Mutating a minibinder against a Bacteroidales ABM domain-containing protein

The target is an ABM domain-containing protein from Bacteroidales: MIRLNVFVRVNETNREKAIEAAKELTACSLKEEGCIAYDTFESSTRRDVFMICETWQNAEVLAAHEKTAHFAQYVGIIQELAEMKLEKFEF

The starting minibinder has 66 residues: RTRKEKLRRHARANLSEEVRGKLYAALYMPMNSGTLDEMSYEEIAATLRDHGLADLVEELIEVVEQ

Predicted complex (target, then binder):
Amino acid sequence: MIRLNVFVRVNETNREKAIEAAKELTACSLKEEGCIAYDTFESSTRRDVFMICETWQNAEVLAAHEKTAHFAQYVGIIQELAEMKLEKFEF
Amino acid sequence: RTRKEKLRRHARANLSEEVRGKLYAALYMPMNSGTLDEMSYEEIAATLRDHGLADLVEELIEVVEQ
């Protein structure tokens, strides 16, 4: 399985729009084959940070996820508004 | 400037919202894991073509070369 931890740092002006895009991305991603877990979490101590946690069955389903129209749409919005930092783990 | 910063600046100034989203999707892992500066130009070009951005390859390679 593959675990992704995606940290997003976003200023107050862009925060609402970035989180809304992450919520839409979450809803679409949960419908994909091979999506084991997908959710968005706000930091309880840092207002300018939220996190997207993902678990995918394998590299093939993760690659397919990254080619979806909803991925391009919503990741495009988040990456325009905020800074993203990604950690990937295989288990 | 990193390749990530160069590409974001260029995309904001020159690419439509739709094309910008495809670019960020195509290079998502390397842009956000810190490995984009280590990719060969051939690897970047191949990745862009795989995501339907073949017509932008020369333009975007020139951007990362700057």

All structures and binding outcomes here are computed predictions, untested by experiment.

Trial 1 makes Arg20Gln and Ala25Tyr in the binder's second helix. Predicted affinity decreases sharply. In the starting design, Arg20 forms a salt bridge with target Glu80, and Ala25 rests against target Phe71 and Ala72. The variant cannot be placed reliably on the target. Tyrosine may be too large for alanine's spot, though the lost charge could also matter.

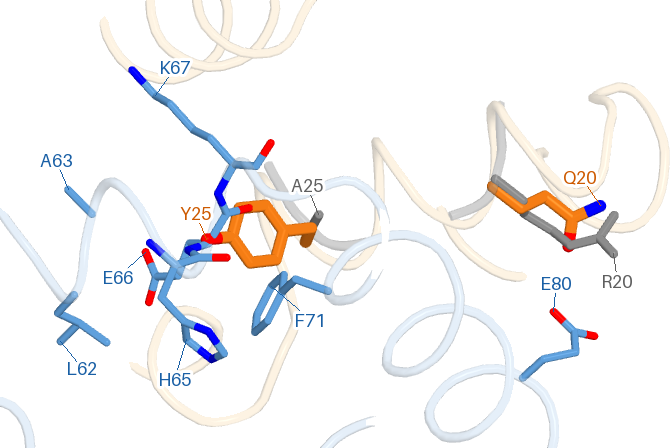
Ala25Tyr and Arg20Gln overlaid on the earlier pose, with old side chains gray, new ones orange and target residues, including Phe71 and Glu80, blue. The close-ups each come from a single predicted structure, whose polar contacts are dashed; only those that persist from model to model count as bonds in the text.

Trial 2 combines Arg8Pro, Met29Leu and Asn32Asp, and predicted affinity decreases steeply. Originally, Arg8 bonds to target Gln79 and Glu83, while Met29 lies against target Leu4, Glu66 and Leu86. Asn32 hydrogen-bonds to target Gln79, touches Met84 and pairs backbone to backbone with Leu86. No dependable complex emerges for the variant. Proline may disrupt the first helix, or aspartate's charge may suit its site poorly.

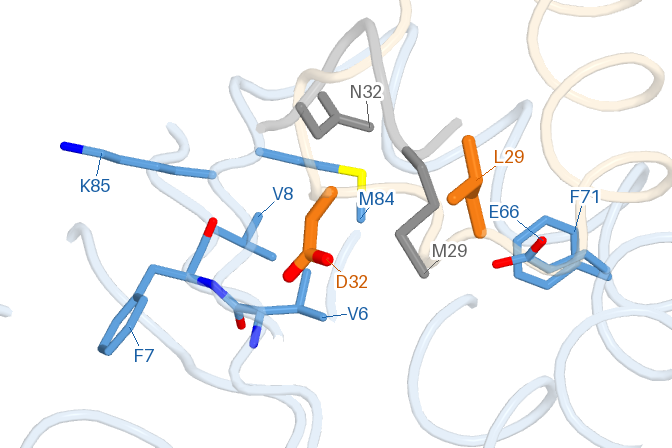
Asn32Asp and Met29Leu overlaid on the earlier pose, near target Glu66, Phe71 and Met84.

Trial 3 brings Arg8Ala, Glu17Ile and Lys22Glu, with a large decrease in predicted affinity. Alanine cannot supply Arg8's salt bridge, while Glu17 and Lys22 only graze target Ile77 and Ala72, respectively. The variant's binding geometry is uncertain, and no one mutation can be blamed.

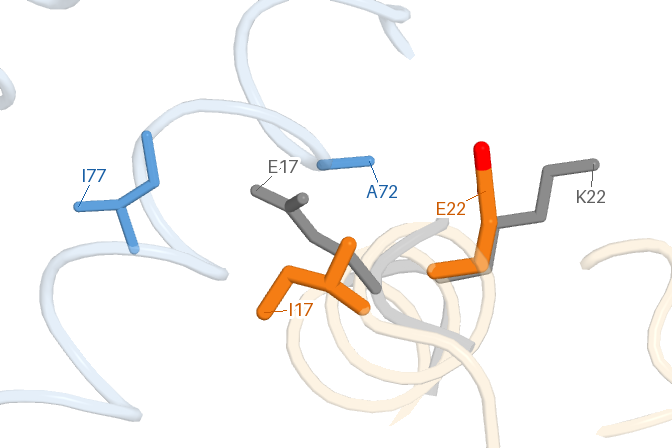
Glu17Ile and Lys22Glu overlaid on the earlier pose, beside target Ile77 and Ala72.

Trial 4 makes Tyr28Leu alone. Predicted affinity decreases greatly. From the second helix, Tyr28 nestles among target Phe71, Val75, Met84 and Leu86, a hydrophobic patch spanning a helix and a strand. With leucine, the binder finds no convincing placement. Hydrophobicity alone seems insufficient here, and the patch probably needs the reach and broad face of the ring.

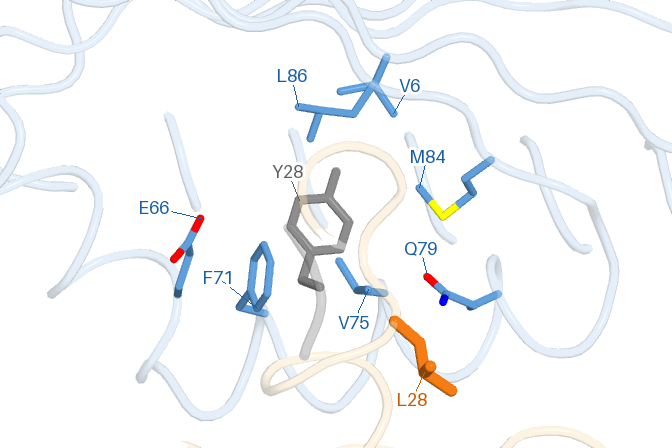
Tyr28Leu overlaid on the earlier pose, among target Phe71, Val75, Met84 and Leu86.

In trial 5, Asn32Ser decreases predicted affinity. Serine keeps the hydrogen bond to target Gln79 and the backbone bond to Leu86, but it leans on target Leu86 instead of Met84. Asparagine, being longer, may be better at hydrogen bonding and filling the space beside Met84 at the same time.

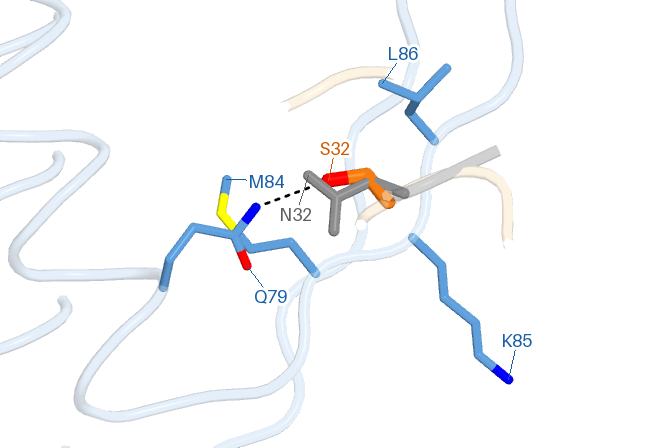
Asn32Ser beside target Gln79, Met84 and Leu86.

Trial 6 pairs Arg20Gln with Ala25Leu, and predicted affinity decreases heavily. Where this variant would sit is unclear. As in trial 1, the charge facing target Glu80 disappears and the side chain facing target Phe71 and Ala72 grows. Crowding is plausible, but both trials share Arg20Gln, so neither isolates it.

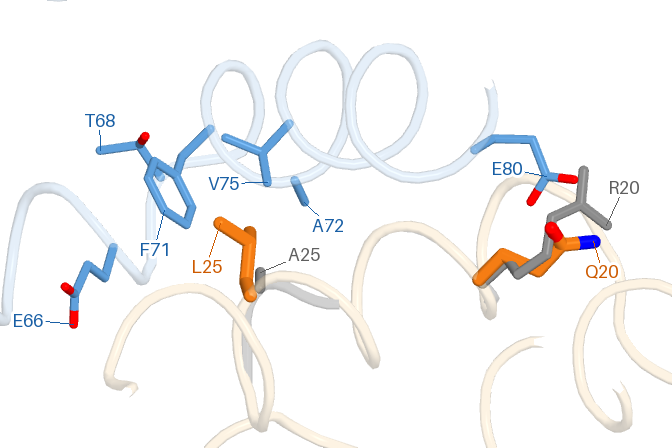
Ala25Leu and Arg20Gln overlaid on the earlier pose, near target Phe71, Ala72 and Glu80.

Trial 7 makes Leu56His in the fourth helix. Predicted affinity increases, and this variant replaces the starting design as the running best. Neither leucine nor histidine keeps up any contact with the target, so the contacts do not explain the gain.

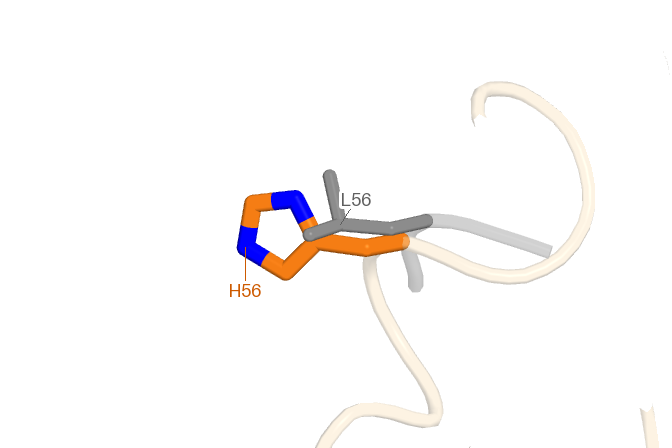
Leu56His, with no target residue close enough to draw.

Trial 8 adds Tyr28Arg and Asp50Glu, which sharply decrease predicted affinity. Arg28 forms salt bridges with target Glu54 and Glu66 and still meets Phe71, Val75 and Leu86, but loses Met84. In the third helix, Asp50's salt bridge to target Lys67 fades to a glancing contact. Binder Arg8 also loses its bond to the backbone of target Glu80, and binder Met31 leaves target Gln79. The new charge pairs apparently cannot cover these losses.

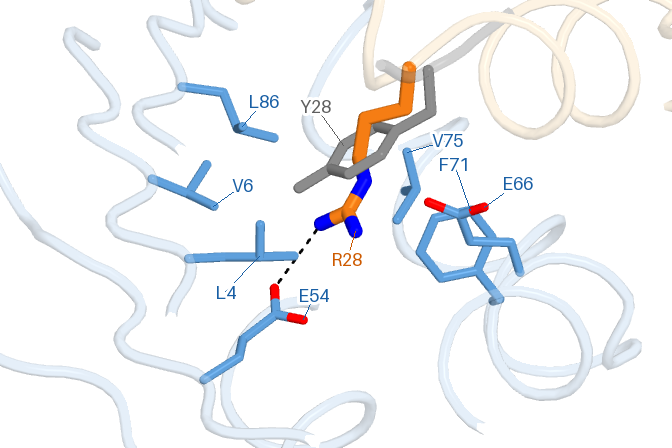
Tyr28Arg among target Glu54, Glu66, Phe71, Val75 and Leu86.

With Glu17Leu and Asn32Ile in trial 9, predicted affinity decreases greatly. Leu17 gives up a faint contact with target Ile77. Ile32 stays against target Met84 and Leu86 but lacks the hydrogen bond to Gln79 and the backbone pairing with Leu86. Binder Tyr24 and Tyr28 also lose packing against target Glu80 and Leu86, respectively. The missing bonds at position 32 are a likely cause, though the mutations are not separated.

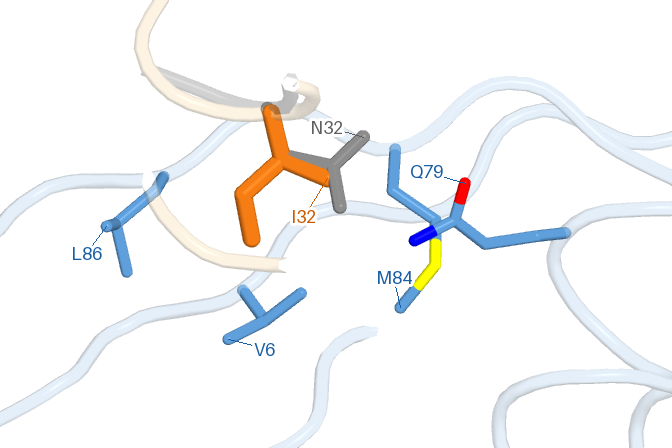
Asn32Ile beside target Gln79, Met84 and Leu86.

Trial 10 makes Arg8Met and Met29Leu. Predicted affinity increases, and both join His56 in the running best. Met8 lies against target Gln79, replacing arginine's salt bridge to Glu83 and its bonds to the backbone of Gln79 and Glu80. Leu29 keeps target Leu86 but loses Leu4, and binder Arg12 drops its bond to the backbone of target Glu80. These changes are mostly losses and do not readily explain the gain. They do suggest that Met29Leu is not the main problem in trial 2.

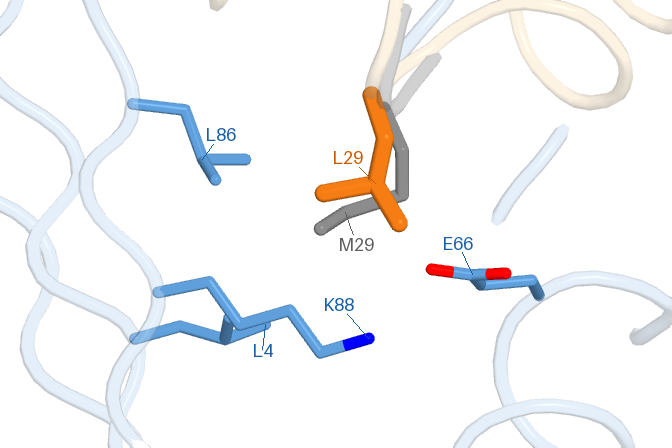
Met29Leu near target Leu4, Glu66, Leu86 and Lys88.

Trial 11 combines Leu29Gln, His56Tyr and Leu60Phe, and predicted affinity increases, so all three are carried forward. Gln29 trades contact with target Leu86 for hydrogen bonds to Glu66 and Lys88, and it also rests against Glu66. An amide both donates and accepts hydrogen bonds, which suits a neighboring acid and base. Binder Arg20 gains packing against target Glu80 too. Tyr56 and Phe60 have no lasting target contact, but may contribute indirectly.

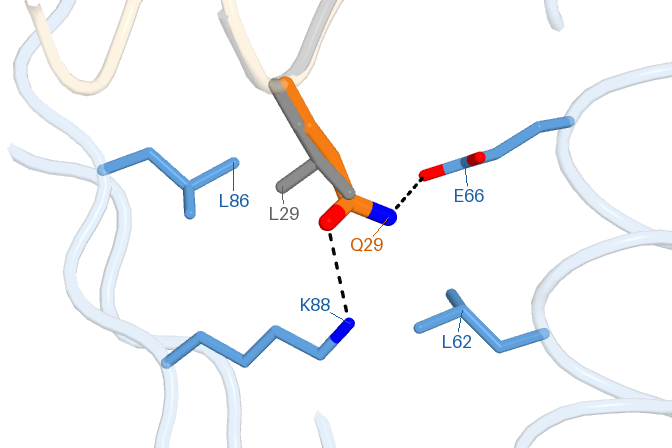
Leu29Gln near target Glu66, Leu86 and Lys88.

Trial 12 makes Gln29Glu and Asp50Glu. Predicted affinity is about unchanged, and the running best stays. Glu29 gains a salt bridge to target Lys88 but puts its negative charge near target Glu66, so attraction and repulsion may cancel. Glu50 keeps the salt bridge to target Lys67 and adds packing there, while binder His51 loses touch with target Glu66.

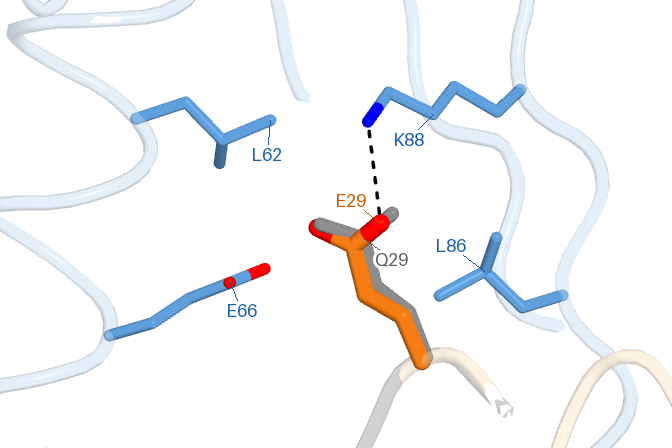
Gln29Glu beside target Glu66 and Lys88.

Trial 13 introduces Arg12Leu, Gly21Gln and Asn32Leu, and a steep decrease in predicted affinity follows. The leucines cannot reproduce Arg12's salt bridge to target Glu80 or Asn32's side-chain hydrogen bonding. Glutamine adds bulk where Gly21 skims target Ala72 and Gly76. Without a trustworthy model of the complex, any of these could be responsible.

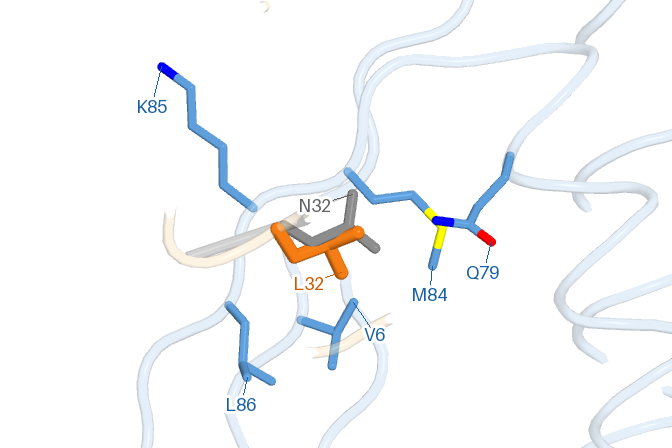
Asn32Leu with target Gln79, Met84 and Leu86.

In trial 14, Arg12Tyr and Tyr24Ala leave predicted affinity roughly level, and neither is kept. Tyr12 only brushes target Glu80, where arginine forms a salt bridge. Ala24 touches target Val75 and Gln79, giving up tyrosine's contacts with Gly76 and Glu80. Binder Lys4 also loses its bridge to target Glu83, and binder Met31 its contact with target Gln79. So much loss at so little cost suggests that these contacts are secondary.

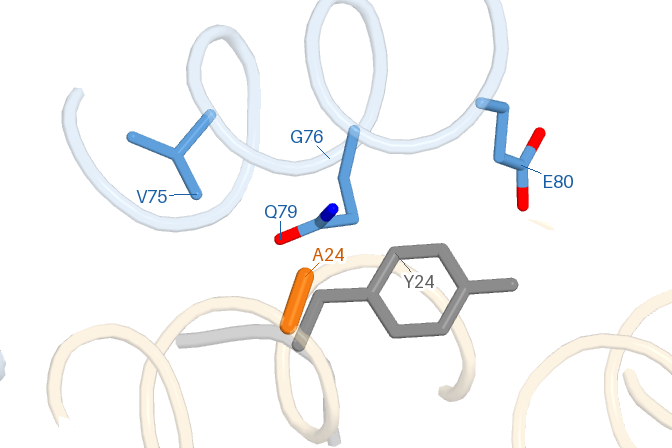
Tyr24Ala facing target Val75, Gly76, Gln79 and Glu80.

Trial 15 makes Gly21Ala, Leu27Phe and Gln29His. Predicted affinity decreases. Ala21 settles against target Ala72, and position 27 still has no stable target contact. His29 bonds to target Glu66 and reaches Leu4 and Leu86, but loses the bond to Lys88. Binder Asn32 gains packing against target Leu86, while binder Arg20, Tyr24 and His51 lose packing against target Glu80, Gly76 and Glu66, respectively. The broken link to Lys88 is one possible cause.

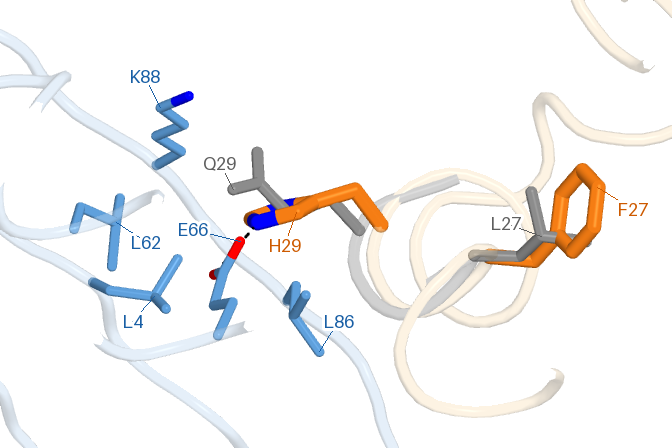
Gln29His and Leu27Phe, with target Leu4, Glu66, Leu86 and Lys88.

Trial 16 makes Ala25Trp alone, and predicted affinity decreases drastically. Alanine's methyl group fits against target Phe71 and Ala72, whereas tryptophan leaves the binder without a well-defined position. Position 25 probably has little spare room, which also fits the tyrosine and leucine variants of trials 1 and 6.

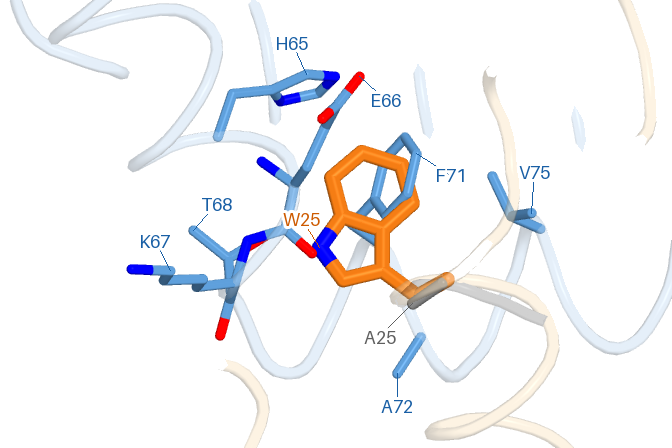
Ala25Trp overlaid on the earlier pose, near target Phe71, Ala72 and Val75.

With Glu62Lys in trial 17, predicted affinity holds about steady, and the mutation is not kept. Neither side chain at this fourth-helix position engages the target consistently, which may be why reversing the charge matters so little.

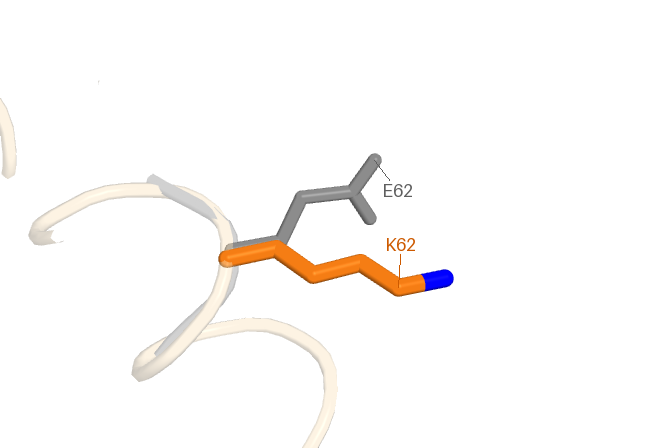
Glu62Lys, with no target residue near enough to show.

Trial 18 combines Arg12Lys, Lys22Arg and Asn32Glu. Predicted affinity decreases sharply. Lys12 touches target Glu80 without the salt bridge, and position 22 still only grazes target Ala72. Glu32 retains asparagine's contacts and adds packing against target Gln79. Binder Lys4, Met31 and His51 lose their contacts with target Glu83, Gln79 and Glu66, respectively. Since trial 14 tolerates several of the same losses, a negative charge beside the target's hydrophobic Met84 is a reasonable but unproven suspect.

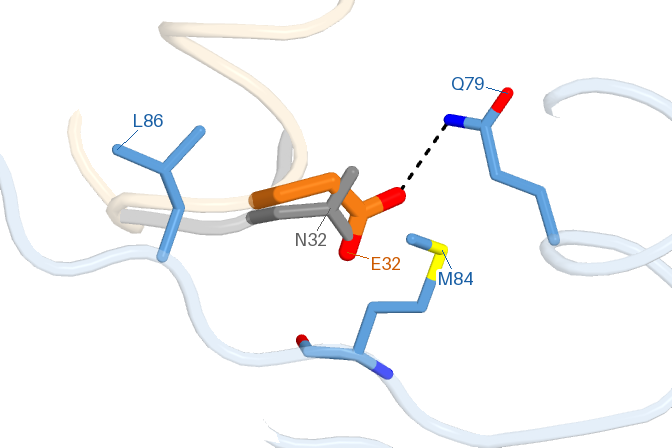
Asn32Glu beside target Gln79, Met84 and Leu86.

The best design overall comes from trial 11 and differs from the start by Arg8Met, Met29Gln, Leu56Tyr and Leu60Phe. Its predicted affinity is far higher than the starting design's, and its interface is modelled with confidence.

Its sequence is: RTRKEKLMRHARANLSEEVRGKLYAALYQPMNSGTLDEMSYEEIAATLRDHGLADYVEEFIEVVEQ

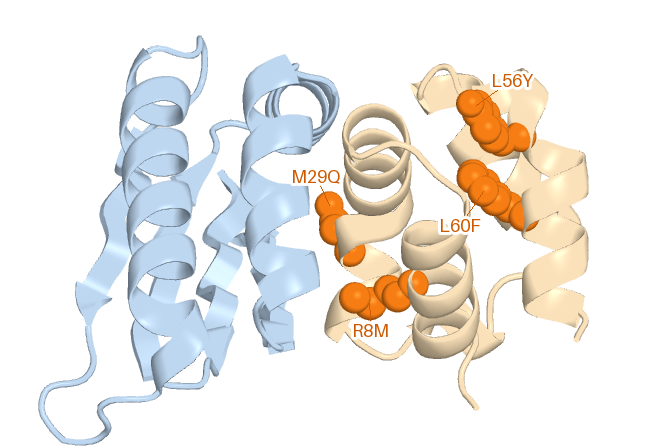
The whole final complex, with the target pale blue, the binder pale orange and side chains that differ from the start as orange spheres.

Against this target, the predictions favor an interface carried by the binder's second helix. They favor a small residue at position 25, alanine here, against target Phe71 and Ala72, and tyrosine at 28 over target Phe71, Val75, Met84 and Leu86. At 32 they favor asparagine, a neutral amide that bonds to target Gln79 and touches Met84 while its backbone pairs with Leu86. Glutamine suits position 29, linking target Glu66 and Lys88, although its gain comes alongside other mutations.

Around that core, the best design places Arg20 against target Glu80 and Asp50 against target Lys67, neither tested alone. Binder positions 8, 12 and 24 accept some changes, and the fourth helix can affect predicted affinity without steady target contact. The predictions disfavor bulk at 25, leucine or arginine in place of the ring at 28, and every tested variant that swaps Asn32 for a shorter, hydrophobic or acidic side chain.